Engineer: How does a small protein grip a surface made mostly of loops, where exposed backbone and polar side chains lie among small nonpolar patches? That is the problem at this site on Cu-Zn superoxide dismutase from Xanthomonadaceae.

The target sequence is: MALLALAACSSDGGNKQLSVAGVSSYPASAVVKLEAKSGSQVAGELHVLSEGAGIRLRGQVSGLTANGVHAFHIHEKGDCSAADGTSAGGHFNPTAQPHGRSARGAHHLGDQDNLRANAKGVAAVDALFPGVSLGDGAVSDALGKAVIIHAGEDDYHSQPTGNAGGRIACGVIGRR

The starting 71-residue minibinder is: QIIEIKDNQSNKSYKELKKKYPGAKVLFDPLEQALMVEYKGKFIVEISVDSKEATDKDLDKVIKIFEKLIQ

Predicted starting complex, target first:
Amino acid sequence: MALLALAACSSDGGNKQLSVAGVSSYPASAVVKLEAKSGSQVAGELHVLSEGAGIRLRGQVSGLTANGVHAFHIHEKGDCSAADGTSAGGHFNPTAQPHGRSARGAHHLGDQDNLRANAKGVAAVDALFPGVSLGDGAVSDALGKAVIIHAGEDDYHSQPTGNAGGRIACGVIGRR
Amino acid sequence: QIIEIKDNQSNKSYKELKKKYPGAKVLFDPLEQALMVEYKGKFIVEISVDSKEATDKDLDKVIKIFEKLIQ
């Protein structure tokens, strides 16, 4: 639970906004710094912005398999301490839905389309997570949760993970 | 390595589930810490559990949500 009584206006990244006293509604000033897991070389930094009724993650991931397709999800626990990424638990799923595809039918709030790496093993990330919030303390709040990148591809239907394989990167969604 | 919760359960919610919804399966993935109910070939509900073993409280929870969703 993170309640702020007063707005902060800050030039320190451009994402803060002034709010009225009482309940603070900060724009996204969260960042995800990916740690390599399971012996991978994966690295990246993602910026998290509130957008409509969701959040958008933007940035770049390197160290992926050349031309690889990798599952990419928000996970329940903001704990990247295990070397294999298992400390992050399962997919962020406060709505108790089965695994699926974000814009199509039943899915975890943390479900997302695969990342696609170029020939140099680099993927651009520009992903909207509908229904996910940031910093408001709701059950949908992803602050303090983790982003996981998987070794394999999400098939969008196998339970509970889309058959995505091991975890090759983990990063906590944290304030700056 | 999803495992099925078996009929040797003393849990009341589980017993009622099997009586009221024959063919419903309660499934657990300990690596993903996911507890699920499948019914008529479809996965209906999934919850996260706090450990690599599902508890009676977890069973009560997943079955309660299943019954709300199936109605």
């Amino acid at each position: 639970m993170a309640l702020l009584a007063l707005a902060a206006c800050s030039s320190d990244g451009g994402n803060k906004q002034l709010s009225v006293a009482g309940v603070s509604s900060y724009p996204a000033s969260a960042v995800v710094k990916l740690e390599a897991k399971s012996g991978s070389q994966v690295a990246g930094e993602l910026h998290v912005l509130s957008e409509g009724a969701g959040i958008r993650l933007r940035g770049q991931v390197s160290g992926l398999t050349a031309n690889g397709v990798h599952a990419f999800h928000i996970h329940e626990k903001g704990d990247c301490s295990a070397a294999d990424g298992t400390s992050a638990g399962g997919h962020f799923n406060p709505t108790a839905q089965p695994h699926g595809r974000s814009a199509r039918g039943a899915h975890h709030l943390g479900d997302q389309d695969n990342l696609r790496a170029n020939a140099k093993g680099v993927a651009a990330v520009d992903a909207l997570f509908p229904g996910v919030s940031l910093g408001d303390g709701a059950v949908s709040d992803a602050l303090g949760k983790a982003v996981i990148i998987h070794a394999g591809e999400d098939d969008y239907h196998s339970q509970p993970t889309g058959n995505a394989g091991g975890r090759i990167a983990c990063g906590v969604i944290g304030r700056r | 390595q999803i495992i099925e919760i078996k009929d040797n359960q003393s849990n009341k919610s589980y017993k009622e589930l099997k009586k009221k919804y024959p063919g419903a399966k309660v499934l657990f993935d300990p690596l993903e810490q996911a507890l699920m109910v499948e019914y008529k070939g479809k996965f209906i509900v999934e919850i996260s559990v706090d450990s690599k073993e599902a508890t009676d409280k977890d069973l009560d929870k997943v079955i309660k949500i299943f019954e709300k969703l199936i109605q």

Analyst: Binding has to repay polar groups for the water they lose. All structures and outcomes here are computed, not measured. Each candidate is compared with the baseline, the best design so far.

Engineer: Does changing Ser48 to Asn, in the binder's third strand, make a better binder?

Analyst: No, it is predicted to be far poorer. Ser48 only grazes the target's Glu76 and His91, and the candidate has no reliable bound arrangement, so the contacts leave the loss unexplained.

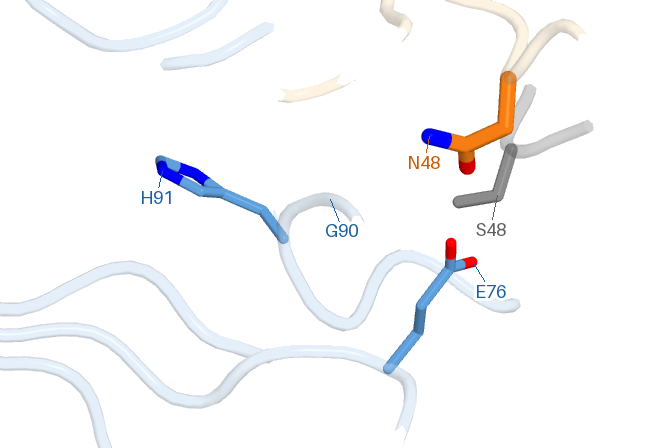
Ser48 to Asn near target Glu76, Gly90 and His91, with the old side chain gray, the new one orange and target residues blue. Here and below, any dashes link polar atoms that lie close in one sampled model; the discussion ignores those that don't recur across predictions.

Engineer: Does Ala34 to Pro, in the second strand, tighten binding?

Analyst: No, predicted binding is far weaker. Ala34 rests against the target's Pro160, and with proline no convincing complex forms. Proline lacks an amide hydrogen and restricts the backbone, so it may distort the strand.

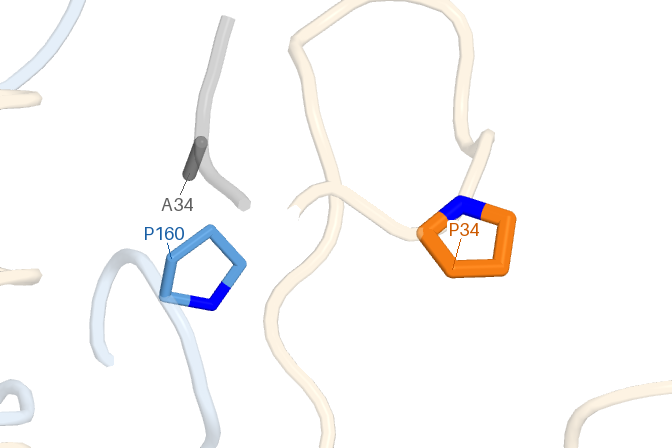
Ala34 to Pro, overlaid on the baseline pose beside target Pro160.

Engineer: Which way does affinity move with Phe43 to Ala, in the third strand?

Analyst: It is expected to stay put, and the baseline stands. Phenylalanine lies against the target's Gln159, while alanine meets both Gln159 and Pro98. The ring appears dispensable.

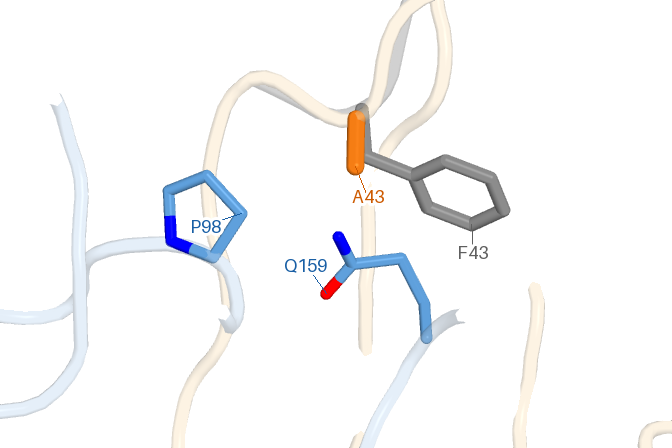
Phe43 to Ala beside target Pro98 and Gln159.

Engineer: Is the candidate with Ile44 to Met, next door, a better binder?

Analyst: No, it is modelled as far poorer. Ile44 only brushes the target's Pro98, yet methionine leaves the binder without a dependable placement. Perhaps branched isoleucine supports the strand itself.

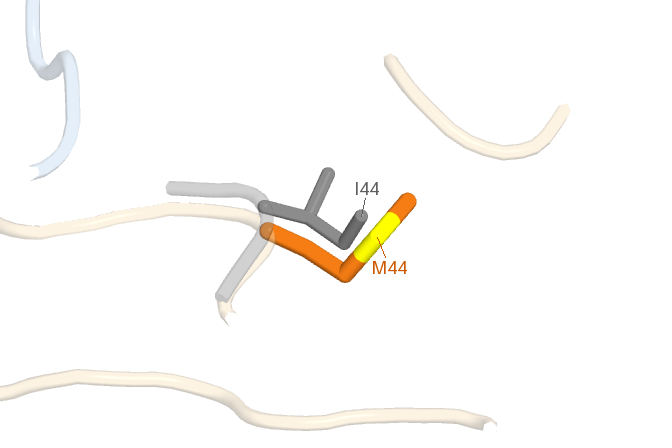
Ile44 to Met, with no target residue close enough to draw.

Engineer: Does the loop replacement Glu32 to Leu bind more tightly?

Analyst: No, computed binding is far weaker. Glu32 forms a salt bridge with the target's Arg167, lies against Pro160 and Thr161, and bonds backbone to backbone with Gly90. Leucine yields no credible complex, plausibly because it cannot pair with that positive charge.

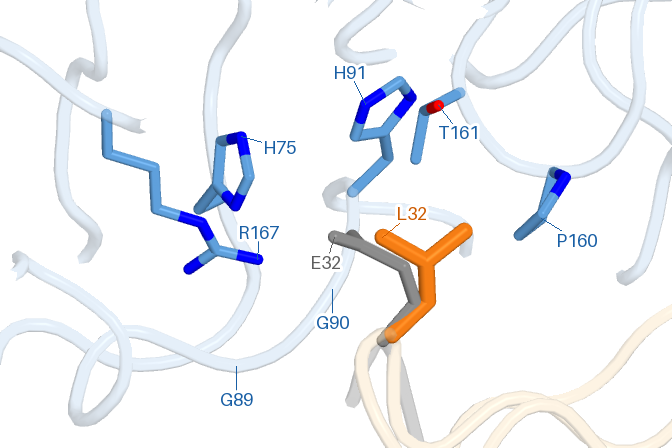
Glu32 to Leu, overlaid on the baseline pose near target Gly90, Pro160, Thr161 and Arg167.

Engineer: Where does Phe43 to Val take affinity?

Analyst: Upward, by prediction, and Val43 joins the baseline. It keeps the contact with the target's Gln159 and adds Pro98, while binder Met36 now meets target Pro160. Alanine also reaches Pro98, so valine's advantage may lie in its fuller shape or its preference for strands.

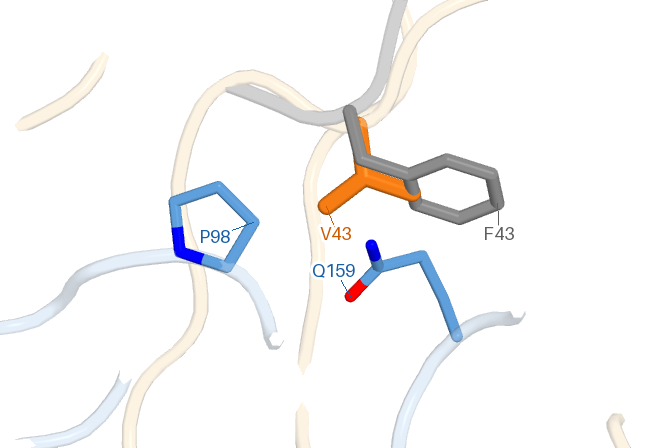
Phe43 to Val beside target Pro98 and Gln159.

Engineer: Does Glu46 to Asp, in the third strand, make a better binder?

Analyst: No, a far poorer one is predicted. The backbone of Glu46 hydrogen-bonds to the target's Asn93 and the backbone of Ala96, while its side chain touches and hydrogen-bonds to target His108. Aspartate keeps all of these, so the contacts don't explain the drop. Its shorter reach might strain them.

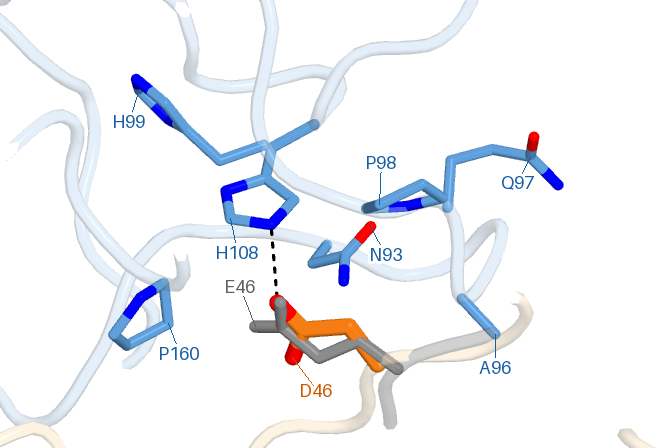
Glu46 to Asp near target Asn93, Ala96 and His108.

Engineer: Is binding tighter with Glu46 to Ile?

Analyst: No, it is expected to be far weaker, with no trustworthy bound structure. Isoleucine's side chain cannot hydrogen-bond to the target's His108, which may contribute.

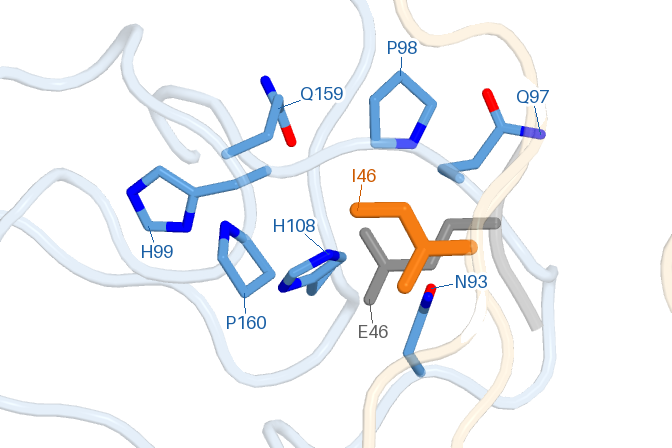
Glu46 to Ile near target Asn93, Pro98 and His108.

Engineer: Which direction does affinity take with Glu46 to Arg?

Analyst: Sharply downward in the predictions, and the binder's placement becomes uncertain. Arginine is longer and oppositely charged, probably a poor match for glutamate's place beside the target's His108.

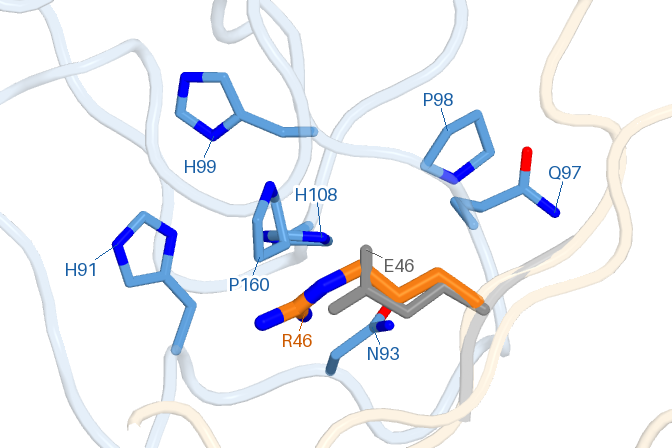
Glu46 to Arg, overlaid on the baseline pose near target Asn93, His99 and His108.

Engineer: Is the binder better with Ile47 to Val, one step along the strand?

Analyst: No, they are predicted to be on par, so Ile47 stays. Both residues merely skim the target's Ala96 and both suit strands, so the missing carbon seems to matter little.

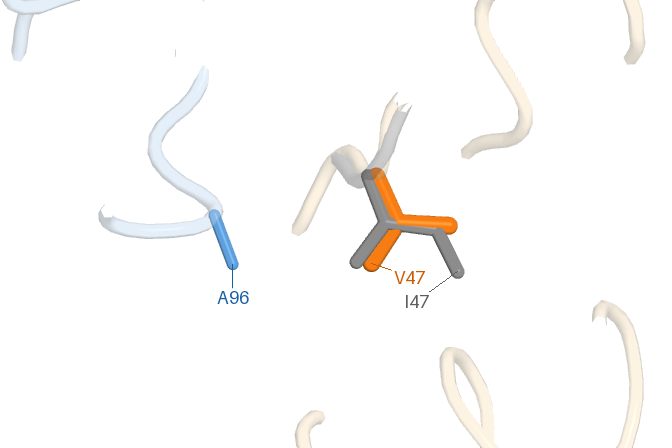
Ile47 to Val beside target Ala96.

Engineer: Does Glu46 to Met give tighter binding?

Analyst: No, modelled binding is far weaker, and no well-defined complex emerges. Methionine roughly matches glutamate's reach but lacks the carboxylate that bonds to the target's His108, suggesting that length alone is insufficient.

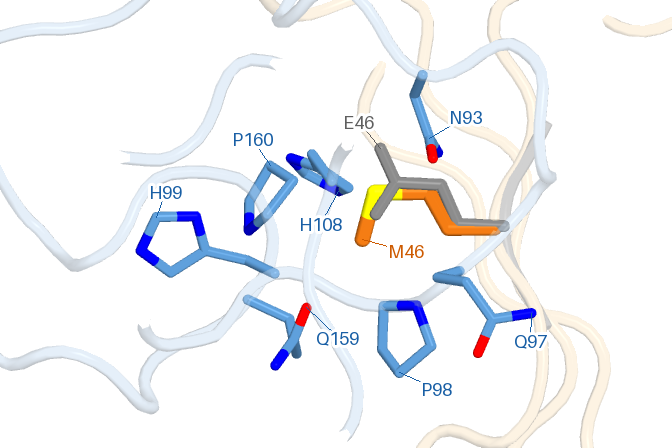
Glu46 to Met near target Asn93, Pro98 and His108.

Engineer: How does affinity move with Leu69 to Arg, in the second helix?

Analyst: Predicted affinity rises, and Arg69 enters the baseline. Leucine makes no lasting target contact, whereas arginine hydrogen-bonds to the backbone of the target's Thr95 and Ala96. A long side chain tipped with donors seems well suited to exposed loop carbonyls.

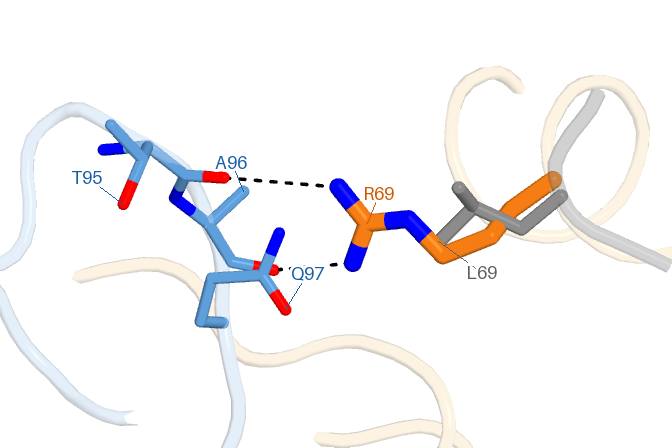
Leu69 to Arg near target Thr95, Ala96 and Gln97.

Engineer: Does Val45 to Thr, in the third strand, improve the binder?

Analyst: No, the two are computed to be about equal, and Val45 remains. Valine sits against the target's Ala96, which threonine hardly touches, while binder Ser48 gains a hydrogen bond to the backbone of target His91. Those changes may offset each other.

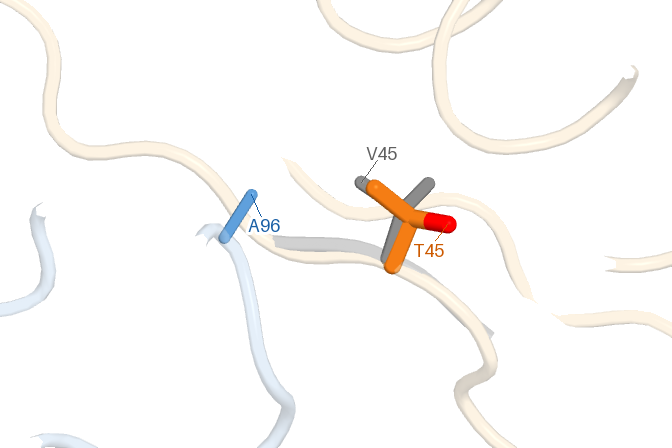
Val45 to Thr beside target Ala96.

Engineer: Does the loop replacement Leu31 to Phe strengthen binding?

Analyst: No, predicted binding is weaker. Leucine lightly touches the target's Thr86 and Arg167, and phenylalanine settles against Thr86. That closer contact doesn't explain the loss, though the ring might disturb the binder loop carrying Glu32.

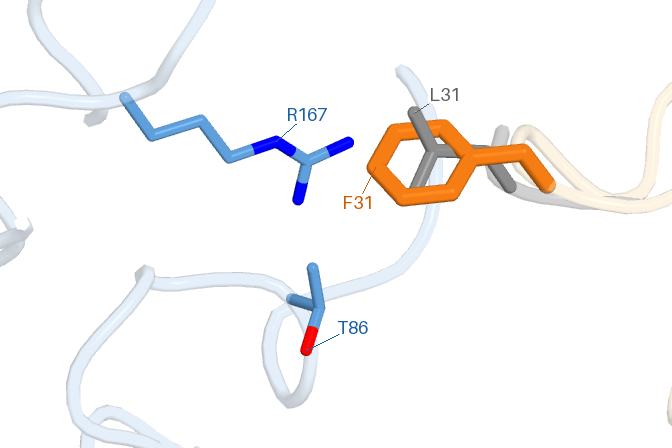
Leu31 to Phe near target Thr86 and Arg167.

Engineer: Which way does Glu46 to Leu shift affinity?

Analyst: Downward, as modelled. Leucine keeps the backbone bonds to the target's Asn93 and Ala96 but trades His108 for contact with Pro98 and Pro160. Elsewhere, binder Glu32 loses its backbone bond to target Gly90, and binder Met36 and Ser48 lose their packing against target Pro160 and Glu76, respectively. The new nonpolar contacts may pull the interface out of alignment.

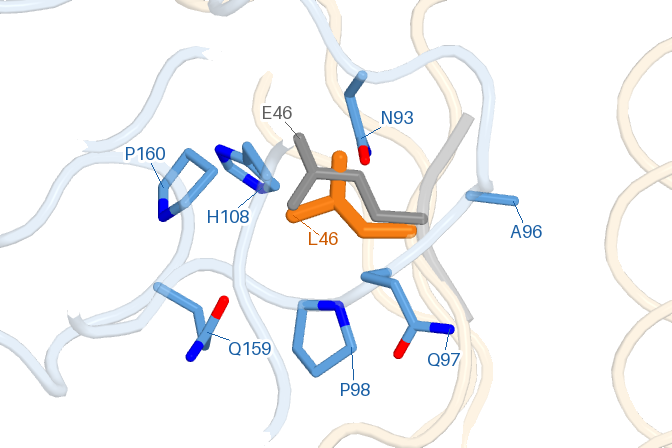
Glu46 to Leu near target Pro98, His108 and Pro160.

Engineer: Is the Glu46 to Thr candidate a better binder?

Analyst: No, it is predicted to be poorer. The backbone bonds to the target's Asn93 and Ala96 survive, but the interactions with His108 disappear. Threonine is polar, yet probably too short to reach.

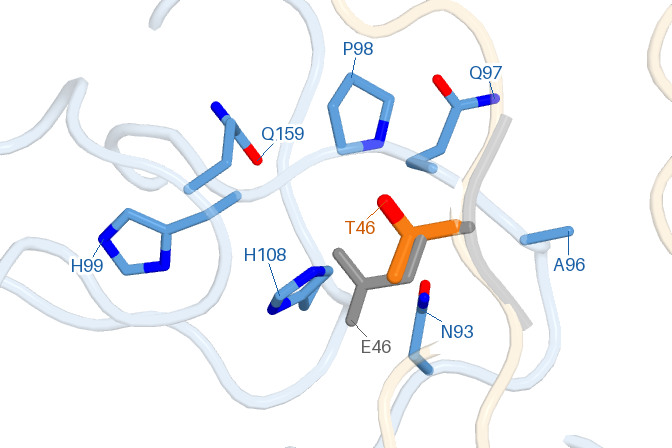
Glu46 to Thr near target Asn93, Ala96 and His108.

Engineer: Does Ser48 to Asn tighten binding on the present baseline?

Analyst: Yes, predicted binding is tighter, and Asn48 is kept. Here serine already touches and hydrogen-bonds to the target's Glu76. Asparagine preserves both interactions, and its longer amide side chain adds a bond to the backbone of target His91. The same replacement fares far worse in the starting design, so Val43, Arg69 or both may seat the binder in a way that accommodates it.

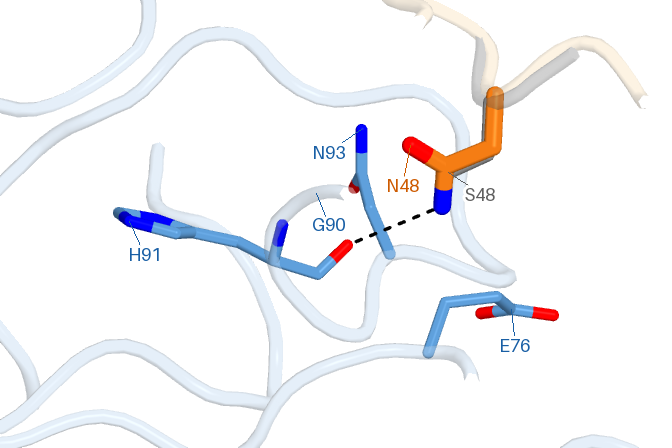
Ser48 to Asn near target Glu76, Gly90, His91 and Asn93.

Engineer: Which design comes out best overall?

Analyst: The one combining Phe43 to Val, Leu69 to Arg and Ser48 to Asn. It is predicted to bind far better than the starting design, with a confidently modelled interface.

Its sequence is: QIIEIKDNQSNKSYKELKKKYPGAKVLFDPLEQALMVEYKGKVIVEINVDSKEATDKDLDKVIKIFEKRIQ

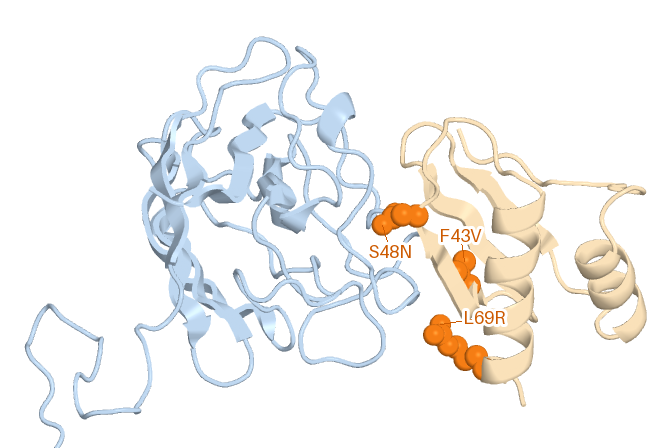
The whole final complex, with the target pale blue, the binder pale orange and side chains that differ from the start as orange spheres.

Engineer: So what does this target want from a binder?

Analyst: The predictions favor polar side chains with the reach to meet its loops. On the binder, that means Glu32 for target Arg167, Glu46 for His108, and Arg69 for the backbone of Thr95 and Ala96. With Val43 and Arg69 present, they also favor Asn48 for target Glu76 and His91.

Around those bonds, the favored design uses modest nonpolar side chains. Binder Val43 covers target Pro98 and Gln159, binder Ala34 and Met36 join Asp29 against target Pro160, and binder Val45 and Ile65 meet target Ala96.

The predictions argue against proline at binder position 34, methionine at 44, phenylalanine at 31, leucine at 32 and every replacement tried at 46, where glutamate's length and carboxylate both seem to matter.